# Minibinder variants against DinB

The target was the damage-inducible protein DinB from Bacillales, or possibly one domain of it.

Target sequence: MHELFLYNWQIREDWFRWCESLSEEELIQKRVGGMGSFLHTLYHVIDCEQIWVNQMLKEPVIQRNMEEIKKLNEVIDYSNEMKEKTNLFLIDYMNKKEAMDNVLKINRKDREPSFFPYDKVLLHICLHEVHHIGQLSIWARELNRKPVSSDILFRNIDLEFIE

Starting minibinder, 88 residues: GDADDAFKGPYGPLYREADALADELNDKVDEMAAAGTQDKKALYAIIEKIKVVKAEAKKVLKTPSQKQILEDMIDAVDFAFIFMSRPQ

Predicted complex (target, then binder):
């Protein structure tokens, strides 16, 4: 599970570098699919990670207005903050997994609650990001640019131990 | 009793407003899910109203019963975030 997060974060960082050559206008340009632009789609995958991790930690979900996000550096900063928090969560979870009840309960008003095993939540975060990153590749090709390669088989995934 | 008294004064209207907004949020999520659409701006607007009204209710708390009732409120916000975090 931690490996999938490391993979996604590496791909995300490559997309940040890829996006550095885009103007602010190109970053927010409306496109078919995803969250409508490079900037807002990258924001959205980070925001999904934040929402679920904070809910598993029983911490307040942080709401930011996506329409007010206009610069790539704001998204990069958000990514760095969330990577740190998620990494600490994953380390703690892996150390305590066998000793804890790891089911997220989400209440709905006047409805039955939802129950999500943490392992399934973690898979959802990872697969959600993969889904949206795929949409960026389409837009890159529409711009006549080579997309970031998502091929996990050819990536060196660093599991803390390489240092 | 003490529970009925909790809704007297300025706390009562604020609690009822937050509760009605929770209903609105819940209904809006169900409507969007059935339509296969997602309007995050509309959902965030309702969520922000809930946060503001609950903060105002916290400012006028006078009893432990009022505090507990507010803390126990199911305001639909957590599920709205889950809905907004689905793939598009």
């Amino acid at each position: 599970m931690h490996e999938l997060f490391l993979y996604n974060w590496q791909i995300r960082e490559d997309w940040f570098r890829w996006c550095e050559s885009l103007s602010e206008e190109e970053l927010i340009q409306k496109r078919v699919g995803g969250m409508g632009s490079f900037l807002h789609t990258l924001y959205h995958v980070i925001d999904c990670e934040q929402i679920w991790v904070n809910q598993m930690l029983k911490e307040p979900v942080i709401q930011r207005n996506m329409e007010e996000i206009k610069k790539l550096n704001e998204v990069i900063d958000y990514s760095n903050e969330m990577k740190e928090k998620t990494n600490l969560f994953l380390i703690d979870y892996m150390n305590k997994k066998e000793a804890m009840d790891n089911v997220l309960k989400i209440n709905r008003k006047d409805r039955e609650p939802s129950f999500f095993p943490y392992d399934k939540v973690l898979l959802h975060i990872c697969l959600h990001e993969v889904h949206h990153i795929g949409q960026l590749s389409i837009w890159a090709r529409e711009l006549n640019r080579k997309p970031v390669s998502s091929d996990i088989l050819f990536r060196n995934i660093d599991l803390e131990f390489i240092e | 009793g003490d529970a009925d008294d909790a809704f007297k004064g300025p706390y009562g209207p604020l609690y009822r407003e937050a509760d009605a907004l929770a209903d609105e949020l819940n209904d809006k999520v169900d409507e969007m899910a059935a339509a296969g659409t997602q309007d995050k701006k509309a959902l965030y607007a309702i969520i922000e109203k809930i946060k503001v009204v609950k903060a105002e209710a916290k400012k006028v708390l006078k009893t432990p019963s009022q505090k507990q009732i507010l803390e126990d409120m199911i305001d639909a916000v957590d599920f709205a975030f889950i809905f907004m975090s689905r793939p598009q």

The site on DinB combined helical residues, including Cys48, Ile51, Trp52, Gln55 and His128, with a loop around Val61 and a stretch from Ile106 to Arg111 rich in positive charge. All structures and binding effects described here were predicted rather than measured. Each variant carried mutations in the binder and was compared with the parent sequence, meaning the best design up to that point.

## D78L/Q88Y

Binder Asp78, in helix 3, touched target Ile106 and hydrogen-bonded through its backbone to Gln55. The terminal Gln88 met target Met35, His131, His132 and Gln135. Computed binding went down sharply, and the variant could not be placed reliably. Either larger side chain may have fitted poorly.

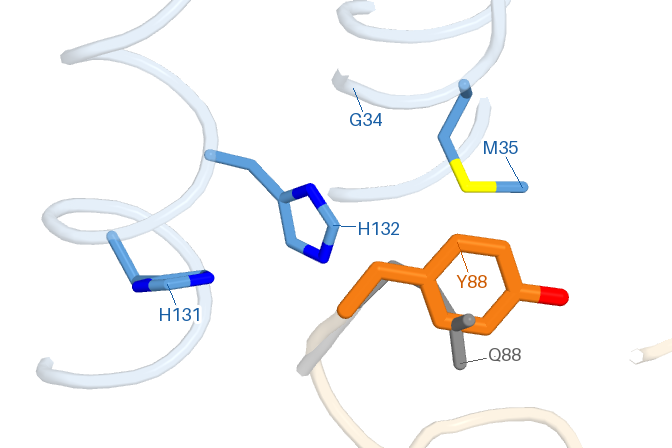
Q88Y near target Met35, His131 and His132, with the old side chain gray, the new one orange and target residues blue. Here and below, any dashes link polar atoms that lie close in one sampled model; the text follows the consensus of the predictions, so the two can differ.

## F79A/I82A

In helix 3, Phe79 rested against target Ile106 and Arg108, and Ile82 against Trp52 and Ile106. The double alanine variant was strongly disfavored by the calculation, which found no dependable binding mode. Shortening both side chains probably removed the hydrophobic cover around target Ile106.

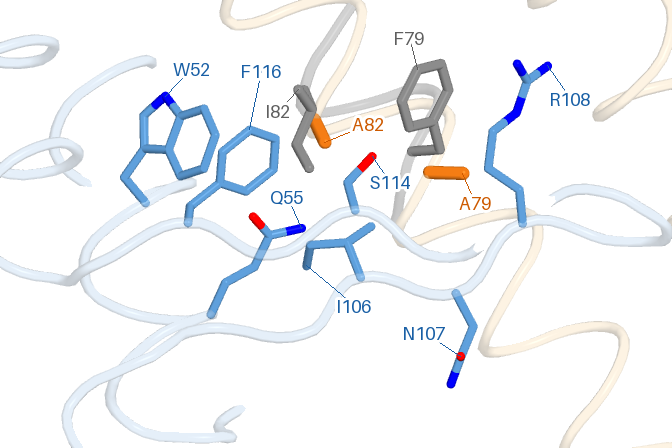
F79A/I82A overlaid on the parent's pose, near target Trp52, Ile106 and Arg108.

## D23E/F79D

Asp23 in helix 1 formed a salt bridge with target Lys109, close to Asp110, while binder Phe79 covered target Ile106 and Arg108. Predicted affinity was much lower, and the complex was uncertain. D23E preserved the charge, so a carboxylate facing nonpolar Ile106 was the likelier cause.

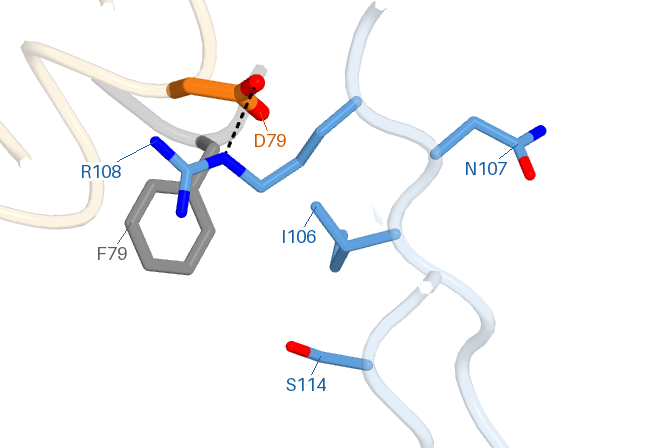
F79D beside target Ile106, Asn107 and Arg108.

## N26E/I47K

Asn26 in helix 1 hydrogen-bonded to target Arg108 and the Lys109 backbone; Ile47 in helix 2 grazed target Gln63. The pair was computed to be highly unfavorable, with no trustworthy placement. Glutamate lacks asparagine's side-chain hydrogen-bond donor, which may have mattered, as may the added lysine.

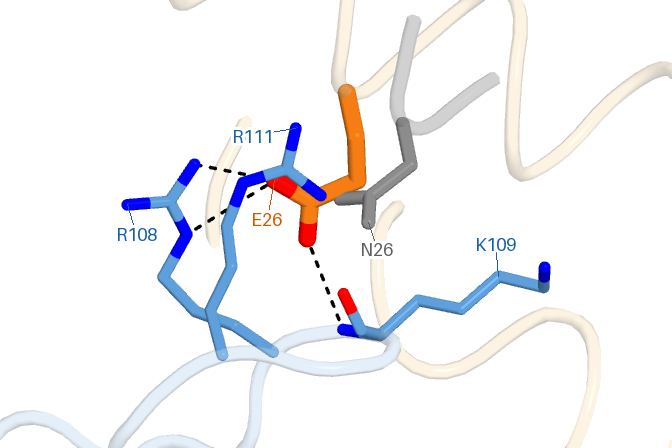
N26E with target Arg108, Lys109 and Arg111.

## A22V/F81Y

Ala22 in helix 1 scarcely reached target Lys109, and Phe81 in helix 3 lay on target Ile51 and Val61. Computed binding went up greatly, and this variant became the parent sequence.

Val22 now packed against target Lys109. Tyr81 kept the ring's contacts, added target Gln63 and hydrogen-bonded to the Arg64 backbone. Elsewhere, some contacts were lost and others formed, including binder Tyr44 with target Asn65. Both mutations plausibly helped by extending a side chain without sacrificing its packing, though neither was tested alone.

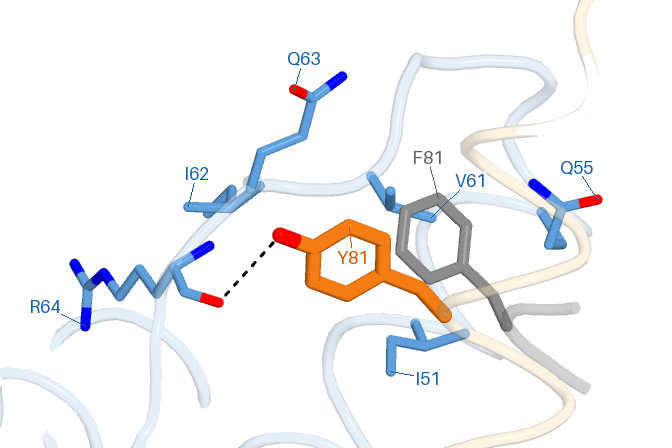
F81Y among target Ile51, Val61, Gln63 and Arg64.

## K40L/Y81K

Lys40 in helix 2 lightly touched target Met35, His44 and Met66, while Tyr81 spanned target Ile51 and the Val61 loop. The calculation strongly disfavored the variant. Leu40 contacted target Met35, and Lys81 kept Ile51 while gaining a salt bridge to Asp47 and a hydrogen bond to the Ile62 backbone. These apparently could not replace the ring's fit against the loop.

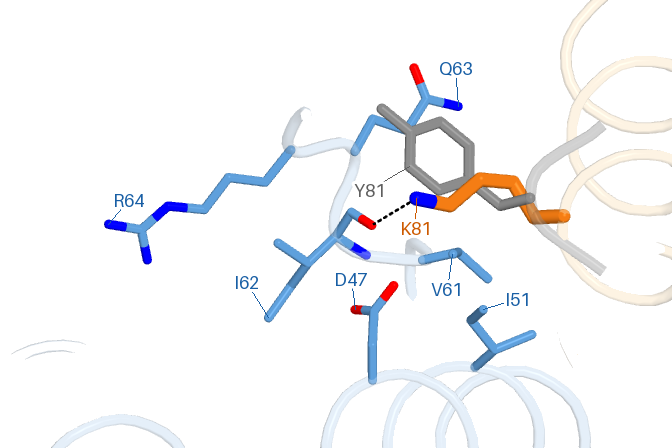
Y81K near target Asp47, Ile51 and Ile62.

## Y81L/R86H

Tyr81 engaged target Ile51, Val61, Gln63 and Arg64; Arg86, in the binder's tail, brushed target His44 and His128. Predicted affinity was lower. Leu81 retained only Val61, and His86 made marginal contact with target His124. Hydrophobicity alone therefore seemed insufficient at position 81.

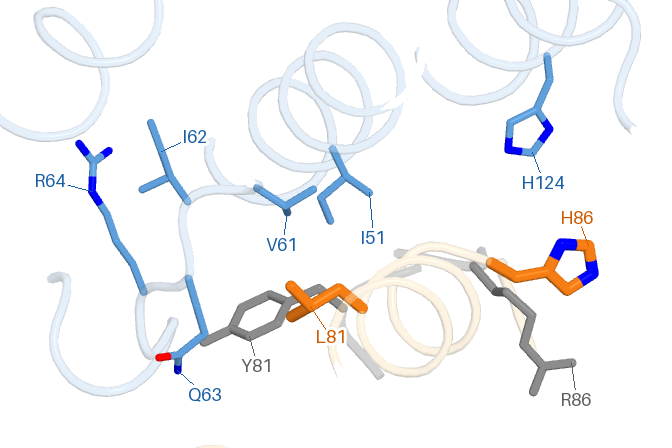
Y81L/R86H with target Ile51, Val61, Arg64 and His124.

## I74Y/F79D

Ile74 in helix 3 leaned on target Asn107 and Arg108, and Phe79 on Ile106 and Arg108. Computed binding fell steeply, leaving no credible arrangement of the complex. As with the earlier Phe79 replacements, losing the ring was a likely cause, although the bulkier Tyr74 could have contributed.

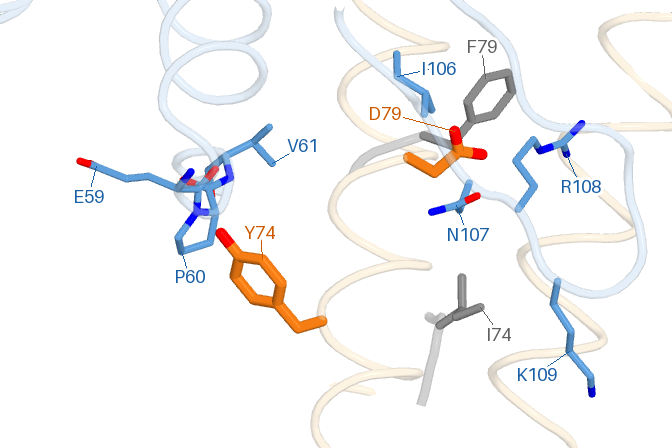
I74Y/F79D overlaid on the parent's pose, near target Ile106, Asn107 and Arg108.

## K51S/D78W

Lys51 in helix 2 skimmed target Gln63. In this parent, Asp78 hydrogen-bonded to target Gln55 and the Val61 backbone. The mutations were computed to be very unfavorable. Ser51 had no persistent partner, and Trp78 lay against target Ile51, Trp52 and Ile106. Binder Phe79 and Tyr81 each lost packing, suggesting that the indole disturbed its neighbors as well as removing hydrogen bonds.

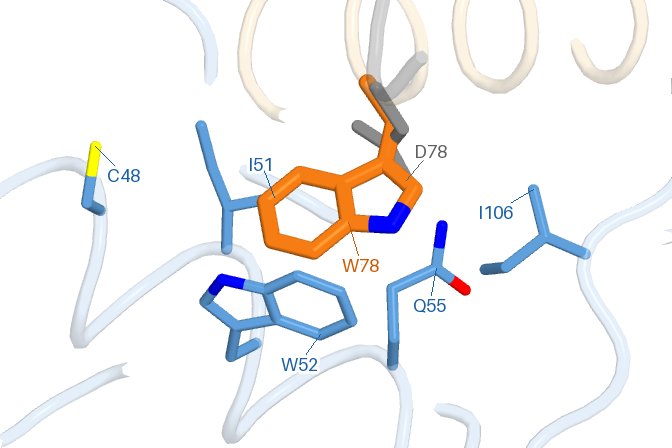
D78W near target Ile51, Trp52 and Ile106, with the parent overlaid on the variant's pose.

## D30H/R86L

Asp30 in helix 1 formed salt bridges with target Arg108 and Arg111, whereas binder Arg86 was peripheral. Predicted affinity was far lower, and the binder's position was unresolved. Histidine, being mostly neutral, probably could not hold the arginine pair as a carboxylate did.

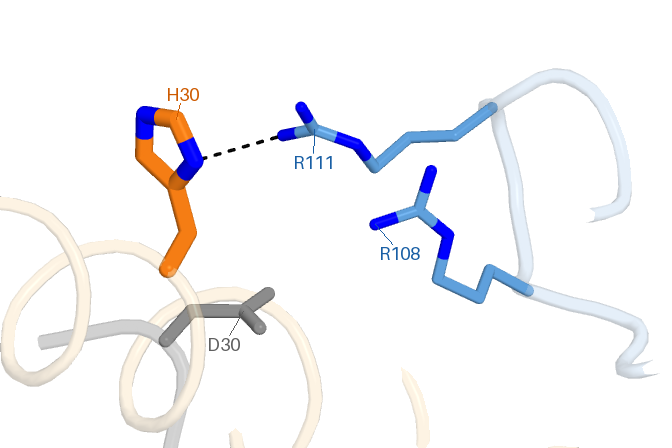
D30H facing target Arg108 and Arg111.

## K51T/D78R

Lys51 sat at the edge of target Gln63, and Asp78 linked target Gln55 and Val61. Computed binding went down. Thr51 remained marginal, while Arg78 kept a hydrogen bond to Gln55 but lost Val61. Binder Tyr81 also lost its bond to target Arg64, so the long arginine may have unsettled the fit along that loop.

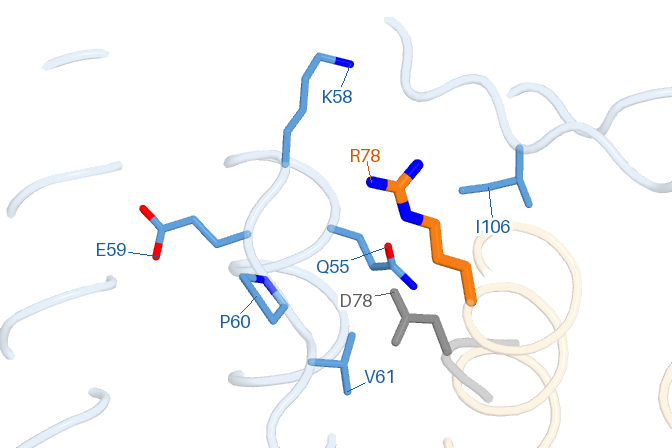
D78R beside target Gln55, Glu59 and Val61.

## D30W/S85W

Asp30 paired with target Arg108 and Arg111. Ser85, at the end of helix 3, touched target Cys48 and hydrogen-bonded through its backbone to His44 and His128. The variant was heavily disfavored by the calculation and had no convincing docked structure. Lost charge pairing, crowding at position 85, or both could have been responsible.

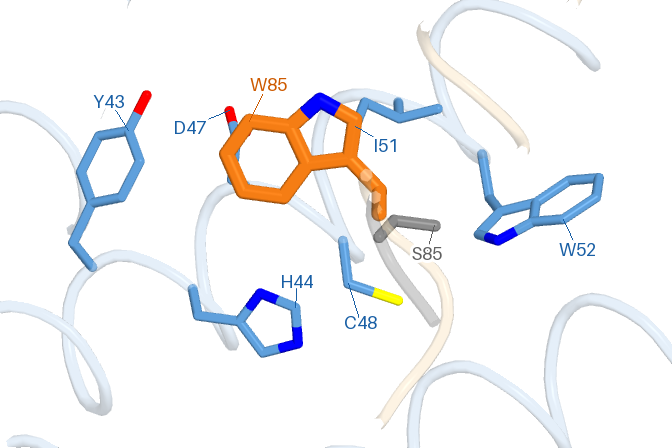
S85W overlaid on the parent's pose, near target His44, Cys48 and Trp52.

## K40R/P87H

Lys40 made only glancing contact with target Met35, His44 and Met66, and Pro87 in the tail rested on target His128. Predicted affinity was higher, and both mutations entered the parent sequence. Arg40 packed against target Met66, while His87 reached His128 and His131. Broader contact at the interface edge may have explained the gain, but the individual contributions were unknown.

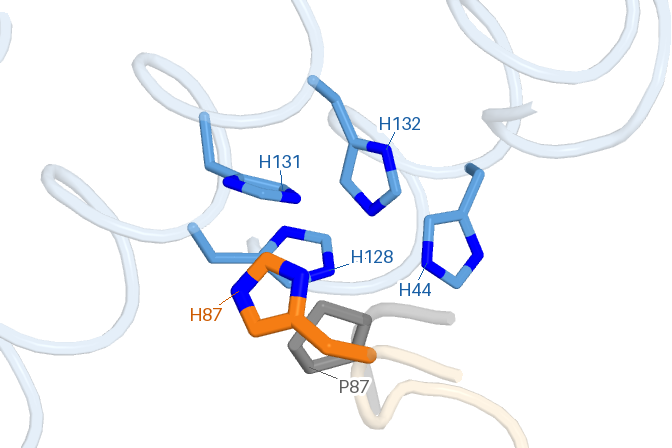
P87H among target His44, His128, His131 and His132.

## Y15F/R86M

Tyr15 in helix 1 had no lasting contact with DinB, and Arg86 only grazed target His44. The pair was computed to be favorable and was carried forward. Neither Phe15 nor Met86 consistently touched the target, so the contacts did not explain the improvement.

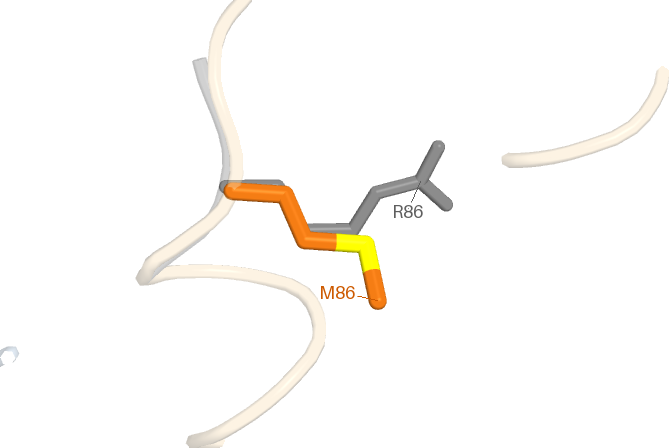
R86M, with no target residue near enough to be drawn.

## N26A/Y44N

Asn26 hydrogen-bonded to target Arg108 and lay against Arg111. Tyr44 in helix 2 contacted target Asn65 and bonded to the Met66 backbone. Computed binding went down substantially. Ala26 hardly reached the arginines, Asn44 had no stable partner, and binder Arg40 and Tyr81 also lost contacts. A new bond from binder Lys51 to target Gln63 apparently could not offset losses on both helices.

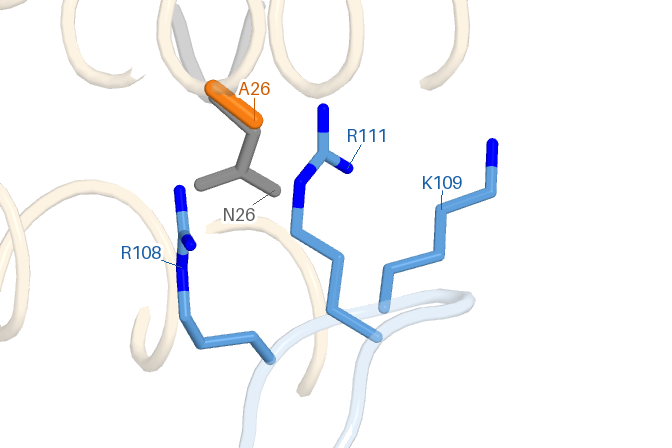
N26A near target Arg108, Lys109 and Arg111.

## D30H/D78M

Asp30 bridged target Arg108 and Arg111, while Asp78 hydrogen-bonded to target Gln55 and the Val61 backbone. Predicted affinity was much lower, with no reliable binding geometry. Removing both carboxylates probably weakened separate polar anchors, consistent with the earlier variants at these positions.

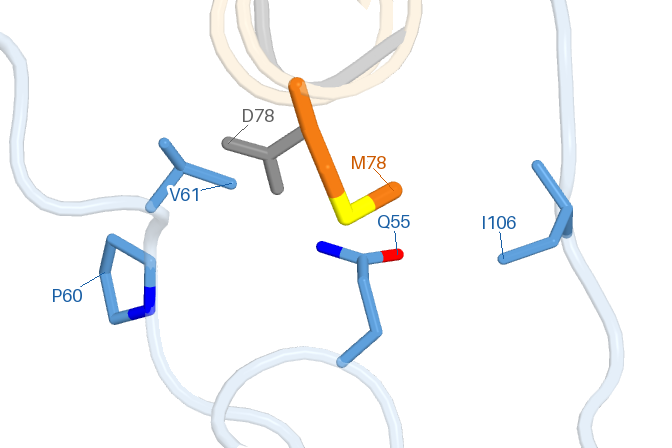
D78M overlaid on the parent's pose, beside target Gln55, Val61 and Ile106.

## D78Y/S85Y

Asp78 held target Gln55 and Val61, and Ser85 met target Cys48 and His128. The calculation disfavored the tyrosines by a wide margin. Tyr78 nevertheless contacted target Gln55, Glu59 and Val61, and Tyr85 packed broadly and hydrogen-bonded to target His44 and Asp47. Binder Arg40 and Tyr44 lost packing, hinting that the added bulk shifted helix 2, but the contacts did not fully explain the result.

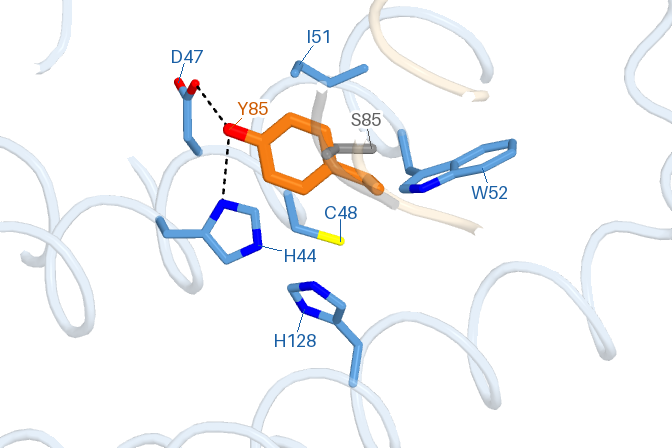
S85Y among target His44, Asp47, Cys48 and His128.

## Final design: Y15F/A22V/K40R/F81Y/R86M/P87H

The best design combined A22V/F81Y, K40R/P87H and Y15F/R86M, and its predicted affinity was far higher than that of the starting minibinder.

Final sequence: GDADDAFKGPYGPLFREADALVDELNDKVDEMAAAGTQDRKALYAIIEKIKVVKAEAKKVLKTPSQKQILEDMIDAVDFAYIFMSMHQ

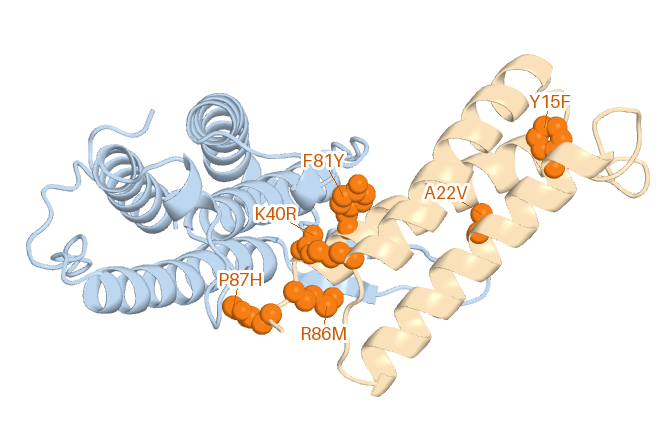
The final complex, with DinB pale blue, the binder pale orange and side chains that differ from the start as orange spheres.

## What the predictions favored

The predictions favored a hydrophobic face on binder helix 3, with Phe79 and Ile82 around target Ile106. Tyrosine suited position 81, where its ring could cover target Ile51 and Val61 while its hydroxyl reached the Arg64 backbone. Small polar residues were preferred alongside: Asp78 for hydrogen bonds to target Gln55 and Val61, and Ser85 against Cys48.

On helix 1, the favored pattern complemented DinB's positive loop. Binder Asp19 and Asp23 paired with target Lys109, Asp27 with Arg111, and Asp30 with Arg108 and Arg111, supported by binder Asn26 and Val22. On helix 2, the long side chains of Arg40 and Tyr44 reached the target's Asn65–Met66 segment.

The calculations argued against removing the rings at positions 79 and 81, neutralizing Asp30, shortening Asn26 and Tyr44 together, or enlarging positions 78 and 85. Because mutations came in pairs, these single-position preferences remained inferences. New contacts did not raise predicted affinity when they came at the expense of these anchors.